# A two-helix minibinder for a Kandleria vitulina regulator

The target was a sensory transduction regulator from Kandleria vitulina, possibly a single domain of the full protein.

Target sequence: MKQDIIQSLTSFLTDVSIHYQKKDNIIHFPFYIEGKINEGATFIHVSEESYIVETGLPIEVHPEAFDLLTEFFIKINEKSEYGYFQLNEETHLISYIIKVNVHNTSLPRKVIEHSLLLPIEIYGAYGFANAIYYLLSNILTVDEALDFVRRDH

Starting binder, 66 residues: MSLKKRRNIEKWGIYLEFAIDEYEEAASDFAKARDGKKIEEAGKKLAKTKRALEFNIRPFIRILKS

The predicted pose of the binder on its target:
């Protein structure tokens, strides 16, 4: 099961011309977006019947901003249909997390595409990377950042 | 050491290995580059992979010190 999941993921990445690296059960590739934070990295952790897509920005969060960012993520995550944002206070890093469960069926290509590409779209096209930048720069309040990402995209 | 800390060390060790491999590849490409276009491209890649390597070291150090 795990090798079938890995093969499905790497086959998709090859098909869309994304250059990746693989070590053990982890698949990694960088990505690029437009905006104030214009790059990031994806790490896919593959298990026997599931995989987790961790999509991160190259931002180290100052401890002074932990409460502010946590408030923003709690409010976003309450309404999220896709995945969830996580602030790791031990590493000071932001991630967007999607878990995909694979049960007794082949892994559909559309599920792979959504799980790998949607987080990048969330950061870029949906404006979450810019909103995080503006929030951490004290340009927007939490309410203003929420309004910014909830605009029609 | 706690189970959570052990898992973080293992995870970030692998992330650091990715960053090291990417930097070494960029350094090799830079050492092999002979024309101006290839030198410029390899230099940009080298700078990016160096920043990524430095970025991945800090979380690892924080976990070790925690």
């Amino acid at each position: 099961m795990k090798q079938d999941i890995i093969q499905s993921l790497t086959s998709f990445l090859t098909d869309v011309s994304i250059h990746y690296q693989k070590k053990d059960n982890i698949i990694h590739f960088p990505f690029y977006i437009e905006g104030k934070i214009n790059e990031g990295a994806t790490f896919i952790h593959v298990s026997e019947e599931s995989y987790i897509v961790e999509t991160g920005l190259p931002i180290e969060v100052h401890p002074e901003a932990f409460d502010l960012l946590t408030e923003f993520f709690i409010k976003i995550n309450e309404k999220s249909e896709y995945g969830y944002f996580q602030l790791n206070e031990e590493t000071h890093l932001i991630s967007y997390i999607i878990k995909v469960n694979v049960h007794n069926t082949s892994l559909p290509r559309k599920v792979i595409e959504h799980s790998l590409l949607l987080p990048i779209e969330i950061y870029g096209a949906y404006g979450f990377a810019n909103a995080i930048y503006y929030l951490l720069s004290n340009i927007l309040t939490v309410d203003e950042a929420l309004d910014f990402v909830r605009r029609d995209h | 050491m706690s189970l959570k800390k052990r898992r973080n060390i293992e995870k970030w060790g692998i992330y650091l290995e990715f960053a090291i491999d990417e930097y070494e590849e960029a350094a090799s490409d830079f050492a092999k580059a002979r024309d101006g276009k290839k030198i410029e491209e390899a230099g940009k890649k080298l700078a990016k992979t160096k920043r990524a390597l430095e970025f991945n070291i800090r979380p690892f150090i924080r976990i070790l010190k925690s």

The site spanned several target strands, bearing Gln21, Lys23, Ile26, His28, Phe43, His45 and Glu54, and reached the loops around Glu60 and Thr91. The binder's first helix lay mostly along the strands, while its second met the loops and the target's neighboring His92 and Leu93.

All structures were modeled, so every effect on binding is a prediction, not a measurement. Each mutant was built on the current lead, the best design up to that point.

## 1. K11R, E22R and P59M

The K11R, E22R, P59M mutant was predicted to lose much of the starting design's affinity. Binder Lys11 had formed a salt bridge with target Glu54, binder Glu22 had hydrogen-bonded to target His28, and binder Pro59 had rested against target Thr91 and Leu93. All three replacements were larger, but the mutant had no reliable bound structure to show which mattered.

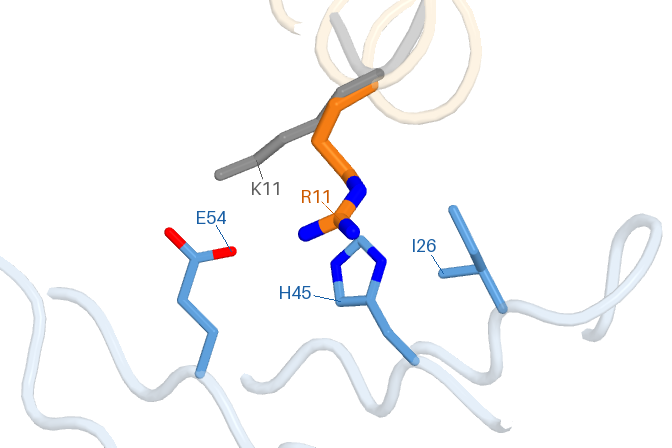
K11R overlaid on the starting pose near target Ile26, His45 and Glu54, with the old side chain gray, the new one orange and target residues blue. Only one of the repeated predictions is pictured each time, with dashes for its possible hydrogen bonds; some don't hold up in repeat predictions, and the text doesn't count them.

## 2. F18N, E22H and F55M

With F18N, E22H and F55M in place, predicted binding fell sharply. Binder Phe18 had nestled among target Gln21, Lys22, Lys23, Ile26, His28 and Phe43, a surface that a small, polar asparagine would probably cover poorly. The mutant could not be placed with confidence, however, and the other edits may have contributed.

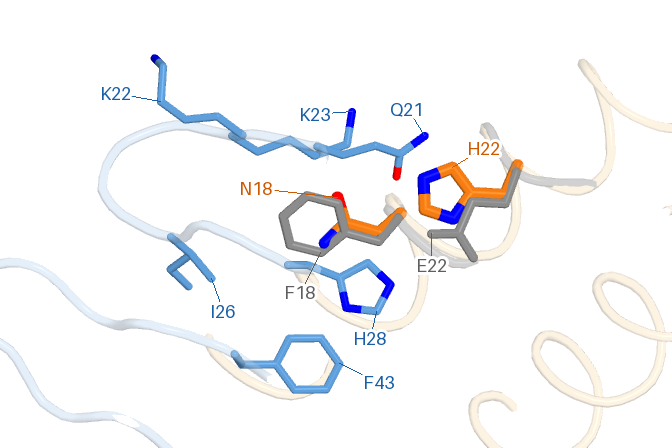
F18N and E22H overlaid on the starting pose near target Gln21, Lys23, Ile26, His28 and Phe43.

## 3. F55N

According to the model, F55N likely diminished binding greatly. On the binder's second helix, Phe55 had covered a nonpolar patch made by target Pro58, Ile59 and Leu93. No dependable complex emerged with asparagine. Because this edit stood alone, it suggested that the patch needed a substantial hydrophobic partner.

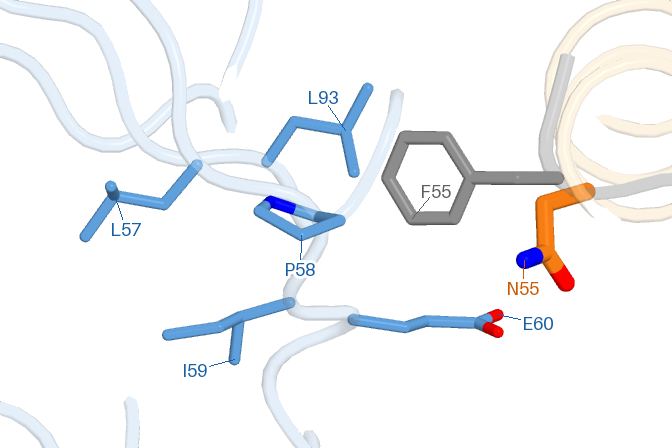
F55N overlaid on the starting pose near target Pro58, Ile59 and Leu93.

## 4. I14F and R62H

The I14F, R62H mutant was expected to bind far more weakly. Binder Ile14 had fitted against target Lys23 and Ile26, while binder Arg62 had paired with target Glu60 and hydrogen-bonded to target His92. Phenylalanine is bulkier than isoleucine, and histidine is shorter than arginine and mostly neutral, but the uncertain placement left the cause open.

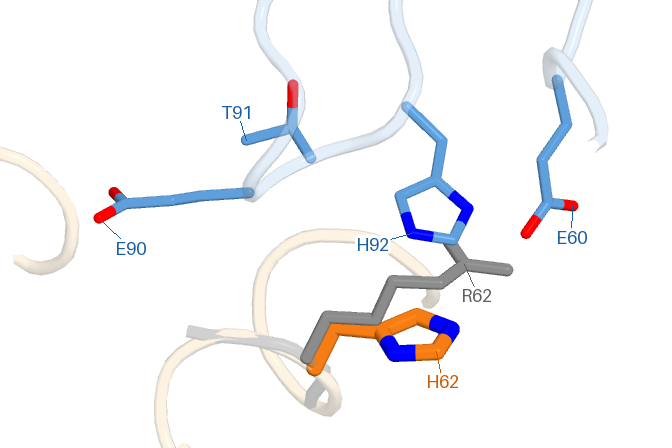
R62H overlaid on the starting pose near target Glu60, Thr91 and His92.

## 5. K48W, P59F and R62Y

With K48W, P59F and R62Y in place, computed binding dropped steeply. Binder Lys48 had only grazed target Tyr32, whereas binder Pro59 and Arg62 had sat against the target's Thr91 to Leu93 stretch. Adding large rings along the second helix may have crowded this face, though no trustworthy complex was available to check.

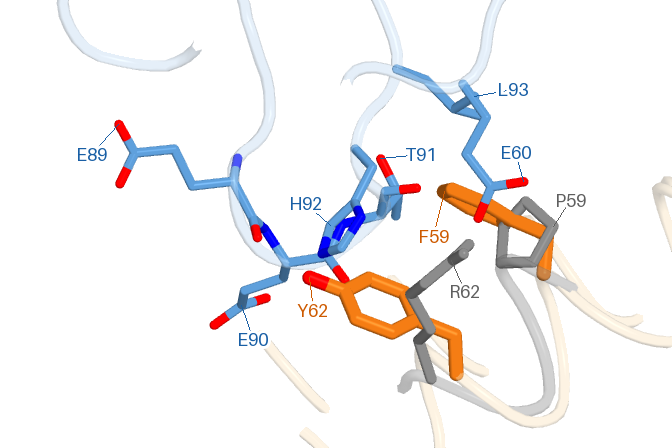
R62Y and P59F overlaid on the starting pose near target Glu60, Thr91, His92 and Leu93.

## 6. E22L, F55V and R62K

The model indicated that E22L, F55V and R62K likely weakened binding severely, and it settled on no clear arrangement. Leucine could not reproduce binder Glu22's hydrogen bond to target His28. Valine was nonpolar but perhaps too small to replace binder Phe55, and lysine kept binder Arg62's charge without its branched tip. These effects could not be separated.

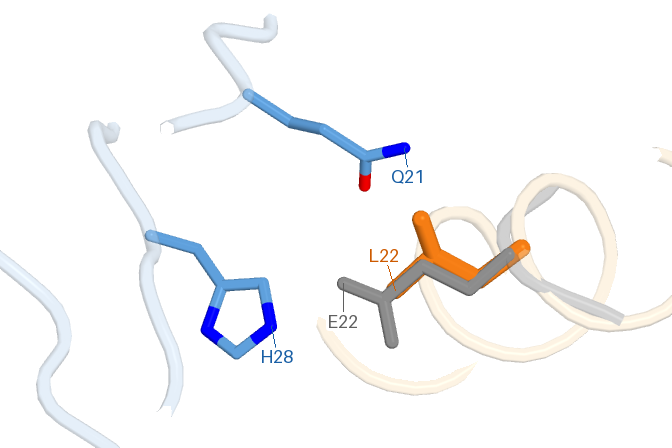
E22L overlaid on the starting pose near target Gln21 and His28.

## 7. Y15I and R62H

The Y15I, R62H mutant was predicted to suffer a large loss of affinity. Binder Tyr15 had lain against target Ile26, Phe43 and His45, hydrogen-bonding to target His45 and Glu54. Isoleucine offered neither ring nor hydroxyl. That was a plausible cost, but the binding mode was unresolved, and R62H had also been present in mutant 4.

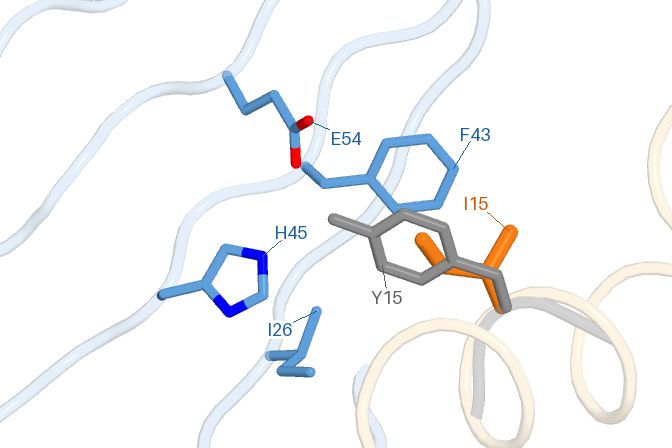
Y15I overlaid on the starting pose near target Ile26, Phe43, His45 and Glu54.

## 8. E22A

With E22A in place, predicted binding rose, and this mutant became the current lead. Alanine gave up the hydrogen bond to target His28 and only brushed target Gln21, but the backbone of binder Phe18 gained a hydrogen bond to that glutamine. The smaller side chain may have let the first helix settle more favorably in this particular design.

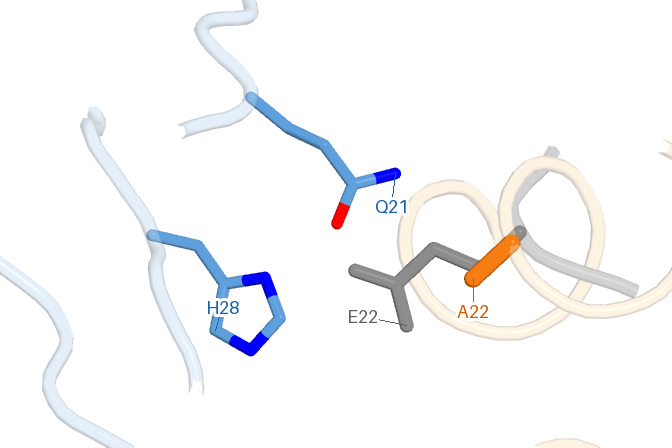
E22A beside target Gln21 and His28.

## 9. F18R and K48Y

By the model's account, F18R and K48Y likely left binding far below that of the current lead. Binder Lys48 had scarcely reached target Tyr32 and Glu39, so the stronger suspect was the loss of Phe18, which put a charged chain where a ring had met target Ile26 and Phe43. No reliable structure confirmed this.

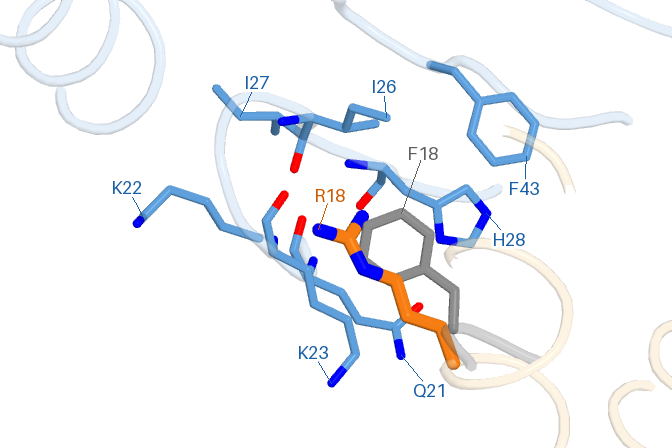
F18R overlaid on the earlier pose near target Gln21, Lys23, Ile26, His28 and Phe43.

## 10. E17D

The E17D mutant was predicted to lose affinity. On the binder's first helix, Glu17 had leaned against target Lys23, and aspartate did the same. The edit kept the charge and shortened the chain by one carbon; the contacts did not explain the decline.

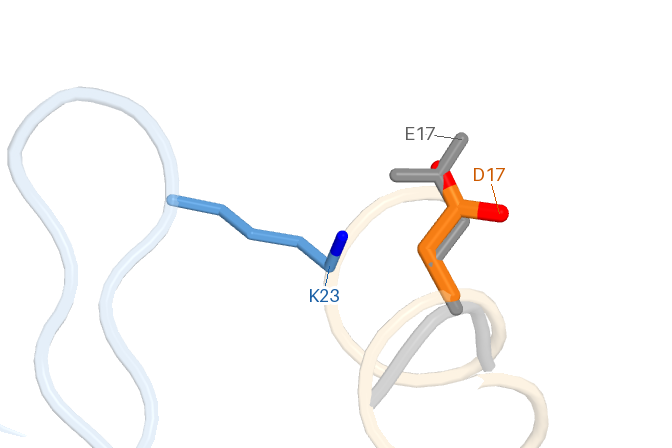
E17D beside target Lys23.

## 11. W12E and F18Y

With W12E and F18Y in place, modeled binding fell a long way. Binder Trp12 had lain by target Thr91 and Leu93, where glutamate would offer charge in place of a broad nonpolar surface. Tyrosine added a hydroxyl to the closely surrounded ring of binder Phe18. Either could have hurt, and the mutant found no convincing position on the target.

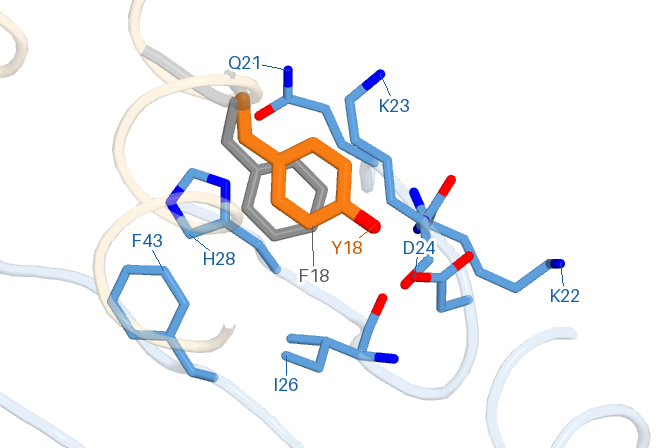
F18Y overlaid on the earlier pose near target Gln21, Lys23, Ile26, His28 and Phe43.

## 12. K48R and P59V

According to the model, K48R and P59V likely enhanced binding greatly, and both joined E22A in the current lead. Binder Arg48 packed against target Tyr32, which lysine had only skimmed. Binder Val59 kept proline's contacts with target Thr91 and Leu93. Elsewhere, binder Glu17 gained a salt bridge to target Lys23 and binder Lys4 settled against target Glu90, while binder Arg58 lost its packing against target Glu60.

Proline lacks the backbone hydrogen used in helical hydrogen bonds, so valine may have steadied the second helix. Arginine's flat tip also suits aromatic partners. Neither edit was tried alone, so the credit belonged to the pair.

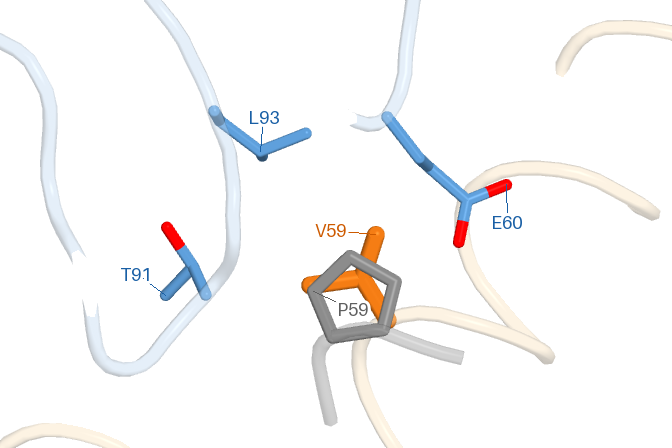
P59V beside target Glu60, Thr91 and Leu93.

## 13. W12Y, A22E and K45Q

The W12Y, A22E, K45Q mutant was predicted to gain affinity and became the current lead. Binder Tyr12 reached both target Thr91 and Leu93, whereas tryptophan had by then contacted only the leucine. Binder Glu22 recovered its packing against target Gln21 and hydrogen bond to target His28. Binder Gln45 lightly touched target Tyr32, where lysine had made no lasting contact.

Binder Val59 traded target Thr91 for Glu60, and the salt bridge from binder Glu17 and backbone hydrogen bond from binder Phe18 disappeared. Since A22E undid an earlier gain, either the preference there had changed with its surroundings or the other edits outweighed its cost.

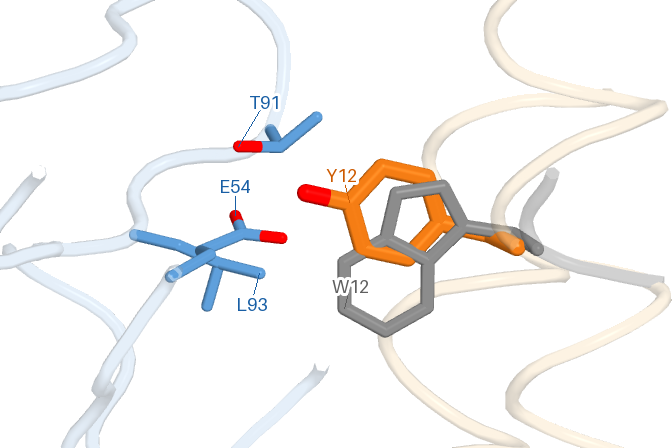
W12Y beside target Glu54, Thr91 and Leu93.

## 14. E17Y and F18D

With E17Y and F18D in place, predicted binding fell drastically, and no credible complex emerged. Binder Glu17 had rested on target Lys23, and tyrosine changed both its shape and charge. Aspartate at binder position 18 was probably a poor partner for target Ile26 and Phe43, consistent with the other mutants lacking Phe18.

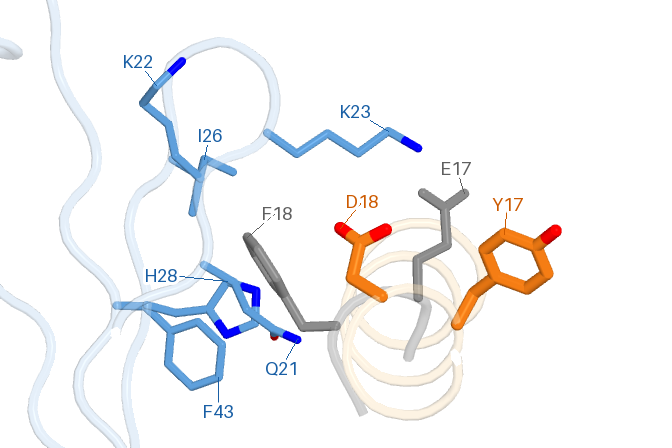
F18D and E17Y overlaid on the earlier pose near target Gln21, Lys23, Ile26, His28 and Phe43.

## 15. F55Y and R62D

The model suggested that F55Y and R62D likely had little net effect on binding, and neither was kept. Binder Tyr55 held on to target Pro58 and Ile59 but lost target Glu60 and Leu93. Binder Asp62 gave up arginine's contacts with target Thr91 and His92 and replaced the salt bridge to target Glu60 with a nearby like charge. The contacts did not explain why this was tolerated.

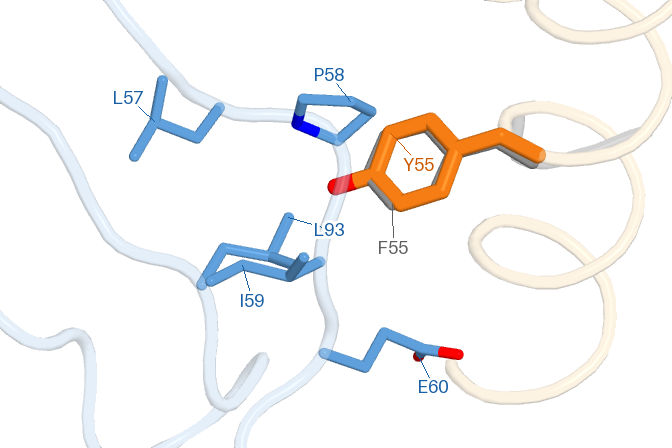
F55Y beside target Pro58, Ile59, Glu60 and Leu93.

## 16. R48L, F55D and R58H

The R48L, F55D, R58H mutant was predicted to lose a great deal of affinity. Binder Leu48 only grazed target Tyr32 and Glu39, binder Asp55 kept just a faint contact with target Pro58, and binder His58 lost the salt bridge to target Glu60. Binder Val59 moved from target Glu60 back to Thr91, binder Tyr12 left target Leu93, and binder Arg62 lost its hydrogen bond to target His92. Together, the edits appeared to loosen the second helix's hold.

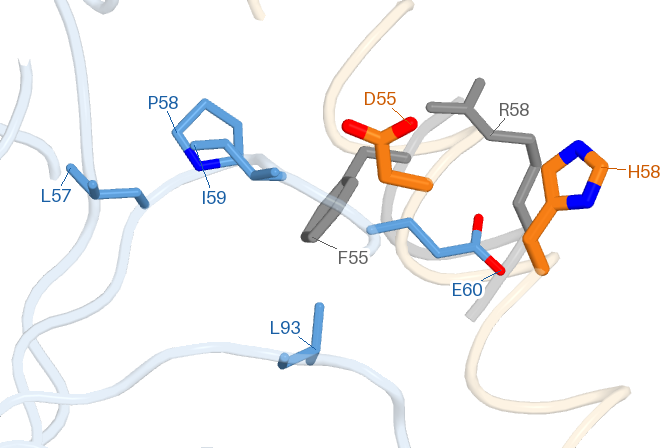
F55D and R58H beside target Pro58, Ile59, Glu60 and Leu93.

## The final design and what this target wants

Mutant 13 was the best overall, with a confidently modeled interface and predicted binding far above that of the start. Its net edits were W12Y, K45Q, K48R and P59V.

Final binder: MSLKKRRNIEKYGIYLEFAIDEYEEAASDFAKARDGKKIEEAGKQLARTKRALEFNIRVFIRILKS

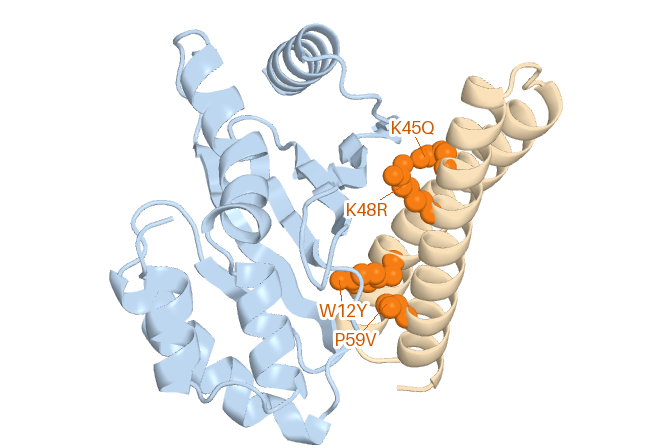
The final complex, with the target pale blue, the binder pale orange and side chains that differ from the start as orange spheres.

On the binder's first helix, the predictions favored keeping Phe18 against target Ile26, His28 and Phe43, and Tyr15 bonded to target His45 and Glu54, although neither was edited alone. Binder position 17 preferred glutamate to aspartate. The leading designs carried an aromatic at position 12 and either alanine or glutamate at 22.

On the second helix, they favored an aromatic ring at position 55 over target Pro58 and Ile59, along with the pairing of binder Arg48 at target Tyr32 and binder Val59 at target Leu93. Binder Arg51 paired with target Glu39, and binder Arg58 and Arg62 with target Glu60, though Arg62 was replaceable alongside F55Y. Above all, the predictions argued against putting small polar or charged side chains in place of the binder's rings at positions 18 and 55.